An arginine on a target helix, paired with a binder aspartate in the starting model, marked one edge of a site that extended across neighbouring strands and loops. The target was an E2 binding domain-containing protein from the hagfish Eptatretus burgeri, and the binder was an 86-residue minibinder. All structures and changes in binding described here were computed, and none was measured.

Target sequence: MVFNDADGLYTYTYEAEQKEDCAACSQIPQDLTFPSSAKLQHVLNHLMESSALQMKCPAITATIHGRNKTLYMQTVASIEERTRPNLTKTLTELGLSDGQELAVADVTSPQTLLFRLCLKSGA

Starting binder: SSKRDRIARKIYRKLEEKFGSEKVKKFFKFLINKDGWALAAINLTPEQQEIFDEAFKLIEEVANELDEEDLDPEELFEIIINLFRR

Each round mutated the incumbent, the best design up to that point, and was compared against it.

## Round 1

The mutation p.Asn43His replaced a helix 3 residue that touched target Val107 and hydrogen-bonded to its backbone. The variant came out ahead in the prediction and became the incumbent. Histidine still met Val107 but bonded to the backbone of target Ser109, suggesting that a polar ring suited this loop.

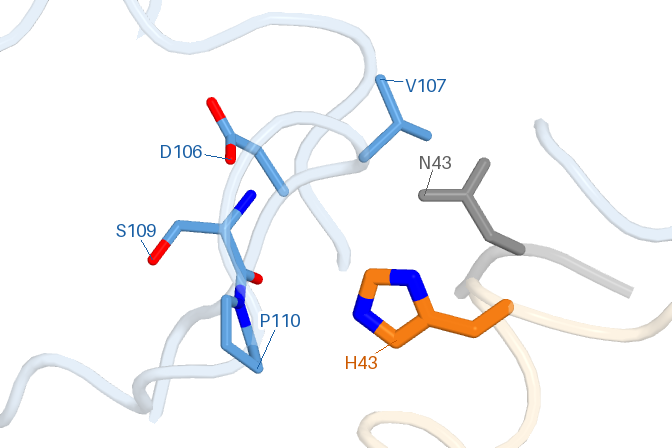
Binder p.Asn43His near target Asp106, Val107, Ser109 and Pro110, with the old side chain gray, the new one orange and target residues blue. Throughout, dashed lines are the polar contacts of just the one model drawn; only those that persist from model to model count as bonds in the text.

## Round 2

Here p.Leu39Ala accompanied p.Asp72Glu. Leu39, in helix 3, had nestled among target Ala59, Thr61, Ala103, Val104 and Thr112, while Asp72, in a loop, paired with target Lys69. The prediction put the pair behind. Glu72 switched to target Arg82, and Ala39 only grazed target Ala105 and Thr112, probably leaving a hydrophobic patch underfilled.

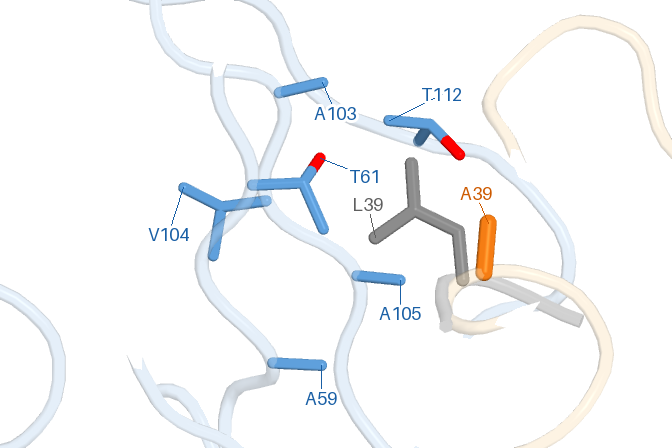
Binder p.Leu39Ala amid target Ala59, Thr61, Ala103, Val104, Ala105 and Thr112.

## Round 3

Next, p.Asp72Glu was combined with p.Phe56Val, which removed a helix 4 ring resting against target Ile79 and Arg82. This design came out behind. Val56 merely brushed target Ser78 and Glu72 found no stable partner, so either loss could have contributed.

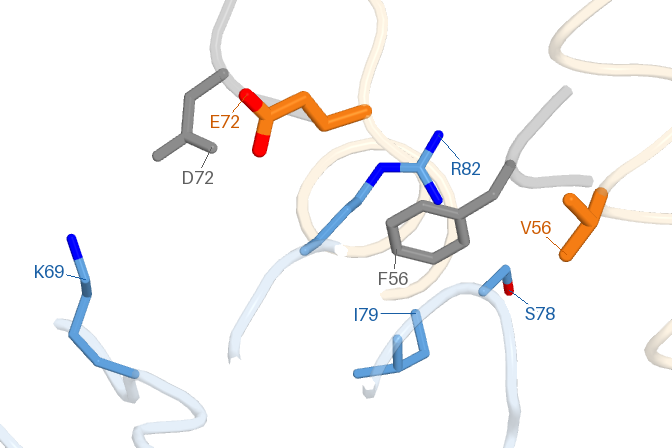
Binder p.Phe56Val and p.Asp72Glu with target Lys69, Ser78, Ile79 and Arg82.

## Round 4

In the loop before helix 3, p.Gly36Ser altered a residue in faint contact with target Asn68. It fell behind in the prediction. Serine hydrogen-bonded to Asn68, but binder Asp35 lost its backbone bond to target Thr61 and its contact with Ala103. A side chain here may have disturbed the loop's fit.

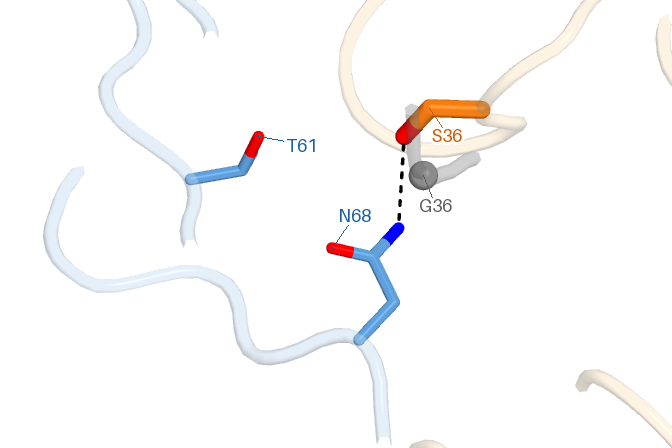
Binder p.Gly36Ser beside target Thr61 and Asn68.

## Round 5

The mutation p.Ile42Val shortened a helix 3 residue touching target Thr75, Asp106 and Val107, and p.Asp72Glu again replaced the partner of target Lys69. Together they came out ahead, and both were retained. Val42 exchanged Thr75 for target Ala59, binder Ala38 gained target Met73, and Glu72 paired with Arg82, although binder Glu74 lost its bonds to target Thr70. Closer seating of helix 3 or the new salt bridge could have been responsible.

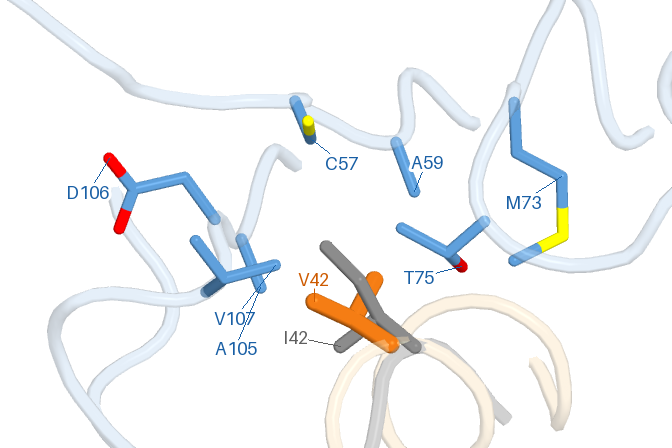
Binder p.Ile42Val near target Ala59, Met73, Thr75, Asp106 and Val107.

## Round 6

Helix 4 received p.Gln49Arg and p.Glu60Leu. Gln49 had skimmed target Thr75, and Glu60 had formed a salt bridge with target Arg82. The prediction placed the variant behind. Arg49 lay against Thr75, but Leu60 made no lasting contact. The missing charge pair plausibly mattered, as might the lost grip of binder Asp35 on target Thr61 and Ala103.

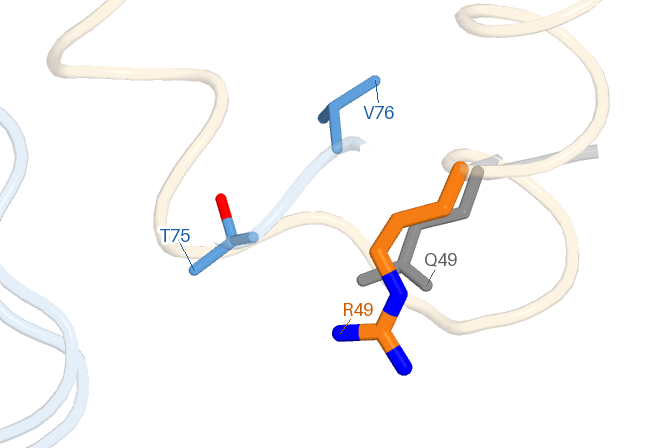
Binder p.Gln49Arg beside target Thr75 and Val76.

## Round 7

This round joined p.Phe56Val with p.Glu74Lys. Phe56 had covered target Ser78, Ile79 and Arg82, and Glu74, in helix 5, had paired with Arg82. The result was far behind. The binder shifted, Val56 kept only Ser78, Lys74 lay against target Asn68, and binder Asp35 lost its backbone bonds. Reversing a charge near an arginine probably compounded the loss of the ring.

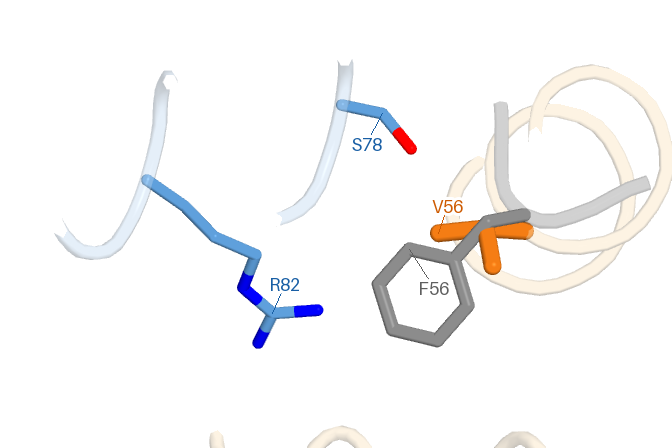
Binder p.Phe56Val near target Ser78 and Arg82, with the old binder superposed on the new pose.

## Round 8

The mutations p.Gln49Asp and p.Glu74Ala replaced, respectively, a light contact with target Thr75 and a salt bridge to target Arg82. They came out far behind in the prediction. Asp49 grazed target Thr75 and Val76, Ala74 met Asn68, and binder Asp35 again lost its hold. As in round 7, removing the acid was a likely, though not isolated, cause.

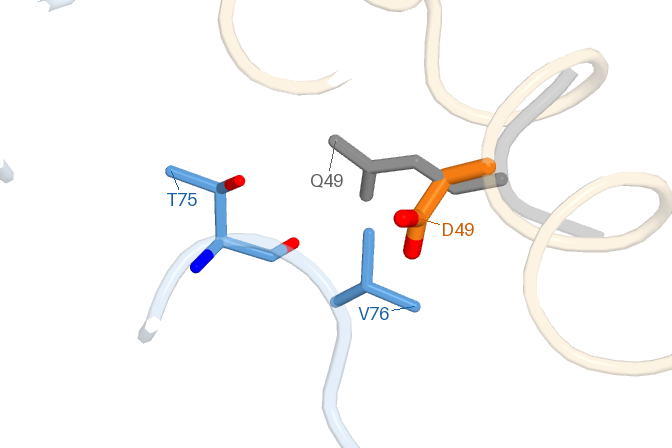
Binder p.Gln49Asp beside target Thr75 and Val76.

## Round 9

On helix 4, p.Phe52Tyr changed a ring touching target Val76 and Ile79, and p.Phe56His changed the one spanning target Ser78, Ile79 and Arg82. The prediction left this design far behind. Tyr52 kept its partners, His56 kept only Ile79, and binder Asp35 lost its backbone bonds. More polar rings may have suited this hydrophobic surface poorly.

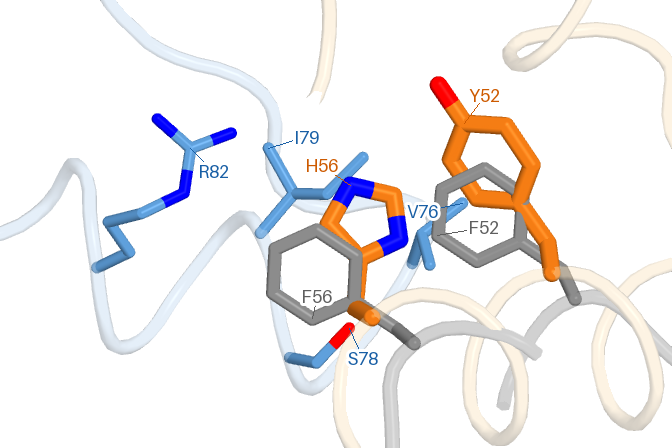
Binder p.Phe56His and p.Phe52Tyr with target Val76, Ser78, Ile79 and Arg82.

## Round 10

In helix 3, p.Trp37Phe was paired with p.His43Trp. Trp37 had leaned on target Ile79, while His43 touched target Val107 and bonded to the backbone of Asp106 and Ser109. The variant finished far behind. The binder moved, Phe37 touched target Met73 and Ile79, and Trp43 retained only the Ser109 bond. Tryptophan was perhaps too bulky for that loop.

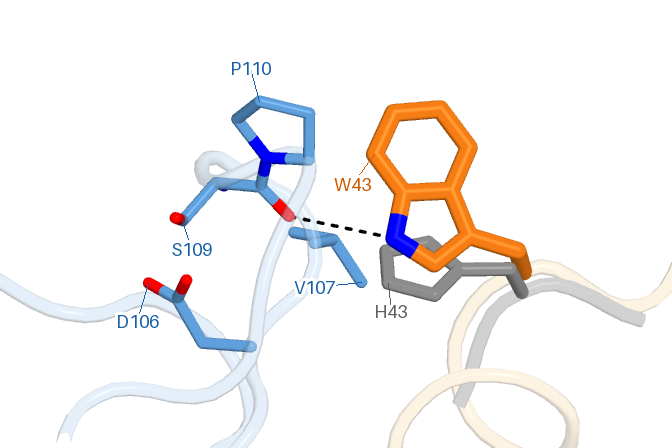
Binder p.His43Trp near target Asp106, Val107, Ser109 and Pro110.

## Round 11

The mutations p.Gly36Asp and p.Ala41Glu replaced small residues, the first close to target Asn68 and the second, in helix 3, close to target Met73, Thr75 and Val76. The pair came out far behind, and the binder could not be placed reliably. Larger, charged side chains may not have fitted these spaces.

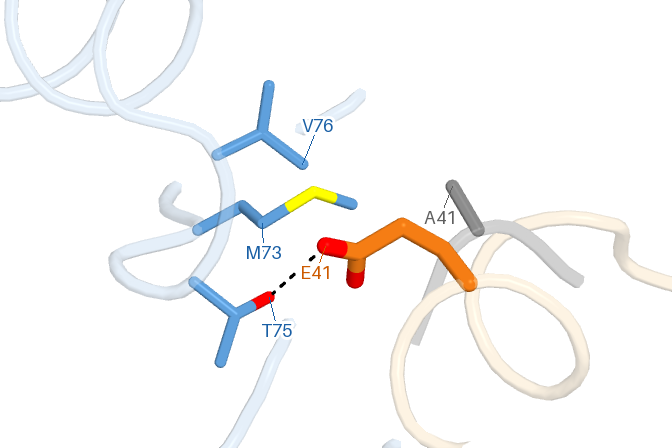
Binder p.Ala41Glu with target Met73, Thr75 and Val76.

## Round 12

Neither p.Tyr12Leu, in helix 1, nor p.Leu71Met, in a loop, altered a residue in persistent contact with the target. The design came out ahead in the prediction and became the incumbent. Both new residues also stayed clear of the target, and binder Phe56 lost target Ser78 and Arg82. The contacts did not explain the gain.

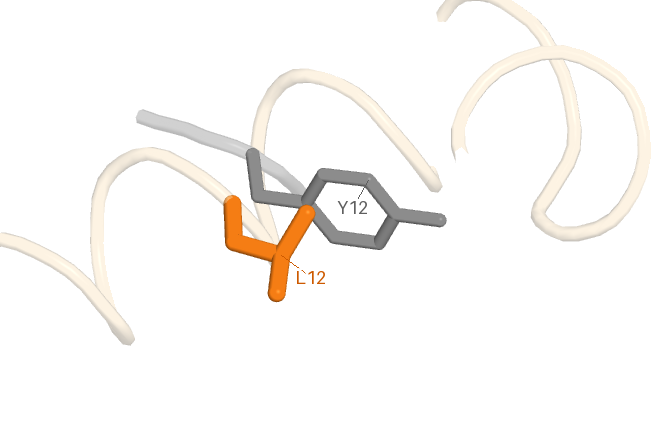
Binder p.Tyr12Leu, with no target residue near enough to draw.

## Round 13

The mutation p.Ala38Gln enlarged a helix 3 residue set against target Thr70 and Met73. It landed far behind in the prediction. Glutamine bonded to Thr70 and touched target Thr61 and Met73, but binder Asp35 lost its contacts with target Thr61, Asn68 and Ala103. The added bulk probably displaced the adjoining loop.

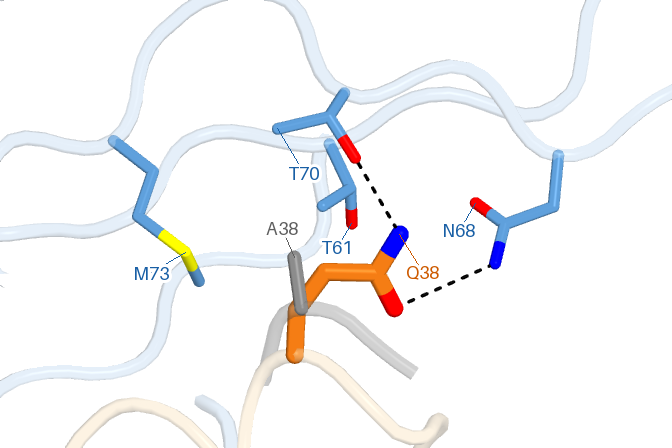
Binder p.Ala38Gln among target Thr61, Asn68, Thr70 and Met73.

## Round 14

That loop received p.Asp35Glu and p.Gly36Ala. Asp35 had touched target Ala103 and bonded through its backbone to Thr61 and Asn68, while Gly36 skimmed Asn68. The prediction put the variant far behind. Both replacements made only glancing contacts, and binder Leu39 lost target Ala59 and Thr112, suggesting that the loop helped to seat helix 3.

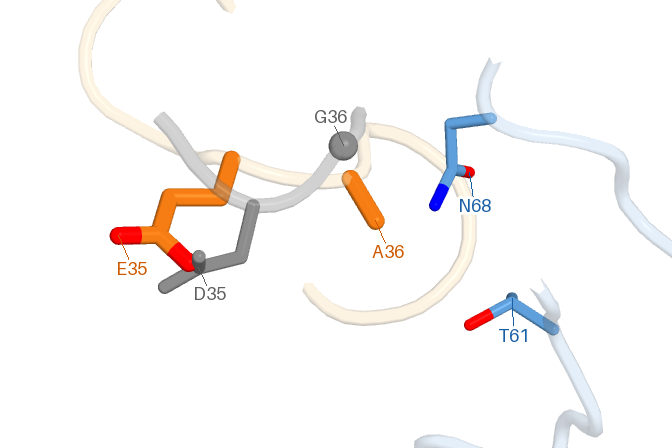
Binder p.Asp35Glu and p.Gly36Ala near target Thr61 and Asn68, with the old binder superposed on the new pose.

## Round 15

In helix 5, p.Glu75Asp shortened an acid paired with target Arg67. The variant came out about level, and the incumbent stayed. Aspartate preserved the salt bridge, so length apparently mattered little here.

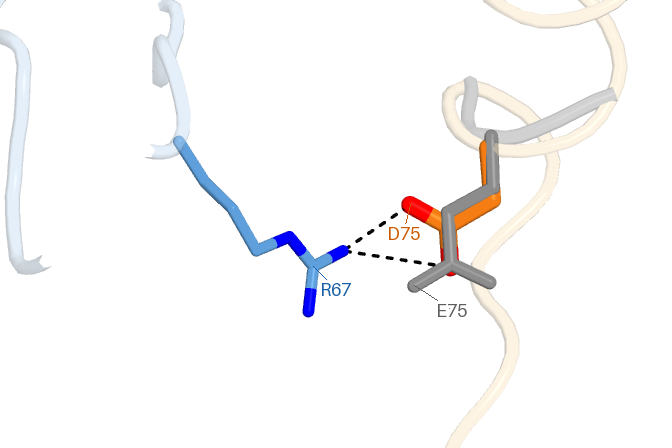
Binder p.Glu75Asp beside target Arg67.

## Round 16

Tested alone, p.Phe56Val removed the ring that now touched only target Ile79. It came out behind in the prediction. Valine met target Ser78 instead, and binder Glu74 traded its Arg82 salt bridge for a bond to the backbone of target Thr70. Valine was probably too short to cover Ile79, consistent with rounds 3 and 7.

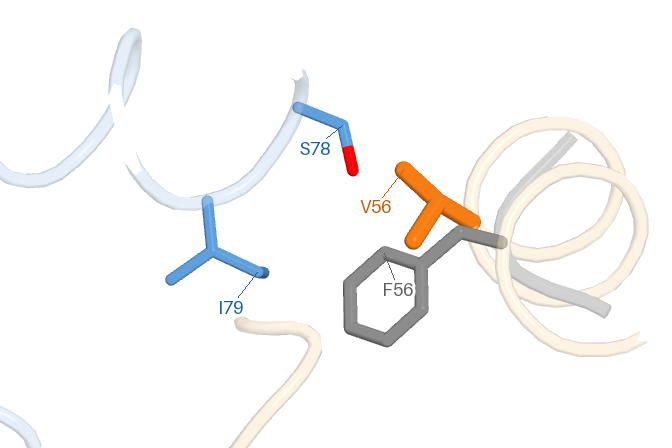
Binder p.Phe56Val with target Ser78 and Ile79.

## Round 17

Here p.Gly36His, at the glycine bordering target Asn68, accompanied p.Val42Gln, at the valine touching target Ala59, Asp106 and Val107. The pair trailed far behind in the prediction. His36 rested on Asn68, and Gln42 bonded to target Thr75 and the backbone of Cys57 and Ala105. These gains apparently failed to offset losses that included the links from binder Asp35 to Thr61 and from Glu74 to Arg82.

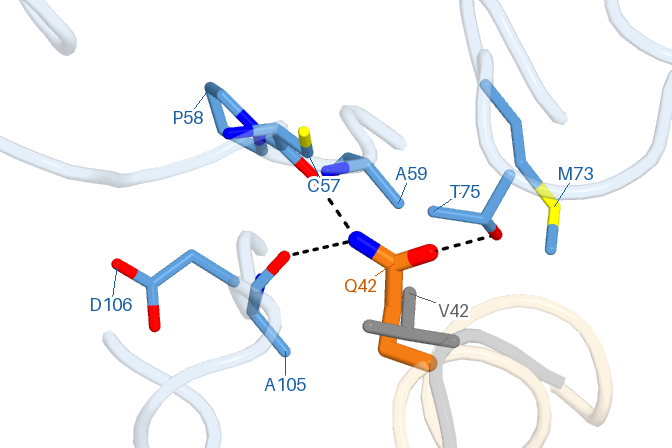
Binder p.Val42Gln near target Cys57, Ala59, Thr75, Ala105 and Asp106.

## Round 18

The mutation p.Gln49Lys replaced a residue lightly touching target Thr75 and Val76. This variant came out behind. Lysine bonded to the Thr75 backbone, but binder Asp35 lost target Thr61 and Ala103, and binder Ala38 lost Met73. As with arginine in round 6, a closer contact here may have come at the expense of fit elsewhere.

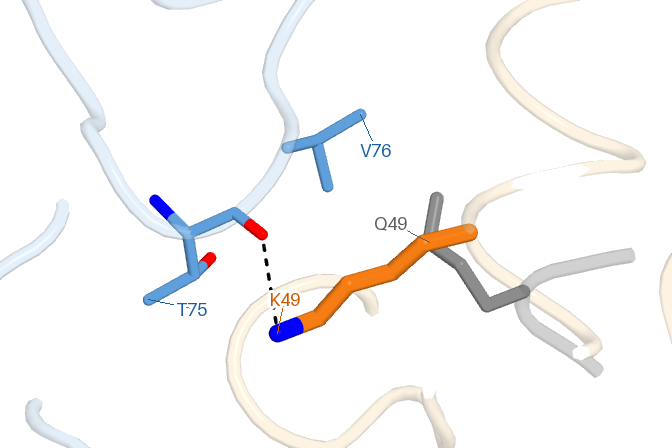
Binder p.Gln49Lys beside target Thr75 and Val76.

## Round 19

The mutation p.Trp37Thr removed the large helix 3 ring lying against target Ile79. It came out far behind in the prediction, with no dependable binding arrangement. Threonine presumably could not replace that hydrophobic surface.

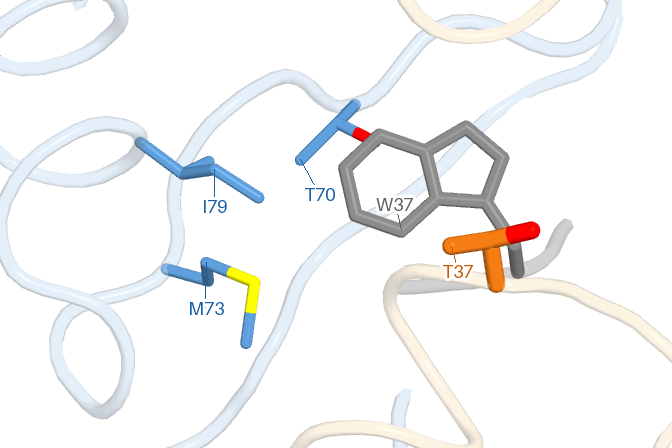
Binder p.Trp37Thr with target Thr70, Met73 and Ile79.

## Final design and preferences of the site

The best design, from round 12, carried p.Tyr12Leu, p.Ile42Val, p.Asn43His, p.Leu71Met and p.Asp72Glu. It came out far ahead of the start in the prediction, with a confidently modelled interface.

Final binder: SSKRDRIARKILRKLEEKFGSEKVKKFFKFLINKDGWALAAVHLTPEQQEIFDEAFKLIEEVANELDEEDMEPEELFEIIINLFRR

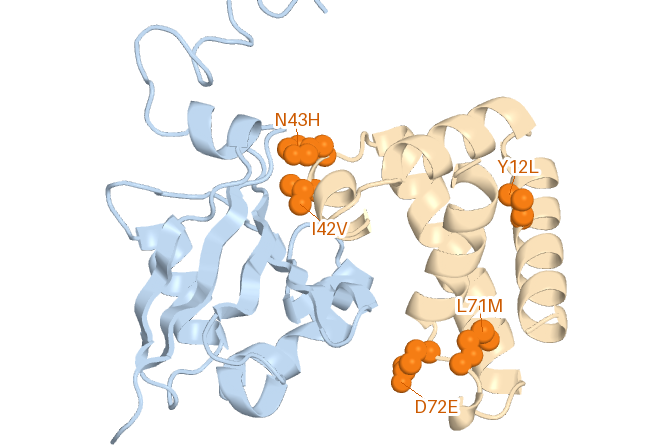
The final complex, with the target pale blue, the binder pale orange and side chains differing from the start as orange spheres.

The predictions favored a snug fit of binder helix 3 and its preceding loop against the target strands. Asp35 supplied backbone bonds to target Thr61 and Asn68, Gly36 and Ala38 stayed small, and Leu39 filled the patch around target Ala59, Ala103 and Ala105. A compact hydrophobic residue at binder position 42 and histidine at 43 suited the target loop around Val107.

Target Ile79 was best matched by the aromatic binder residues Trp37, Phe52 and Phe56. Acids were favored opposite the target arginines, with binder Glu72 and Glu74 facing Arg82 and either acid at position 75 facing Arg67, although the evidence for positions 72 and 74 came only from paired mutations.

The predictions argued against enlarging binder positions 36 or 38, shrinking the rings at 37 or 56, and placing a positive charge at 49. New hydrogen bonds did not pay off when Asp35 lost its hold on the target.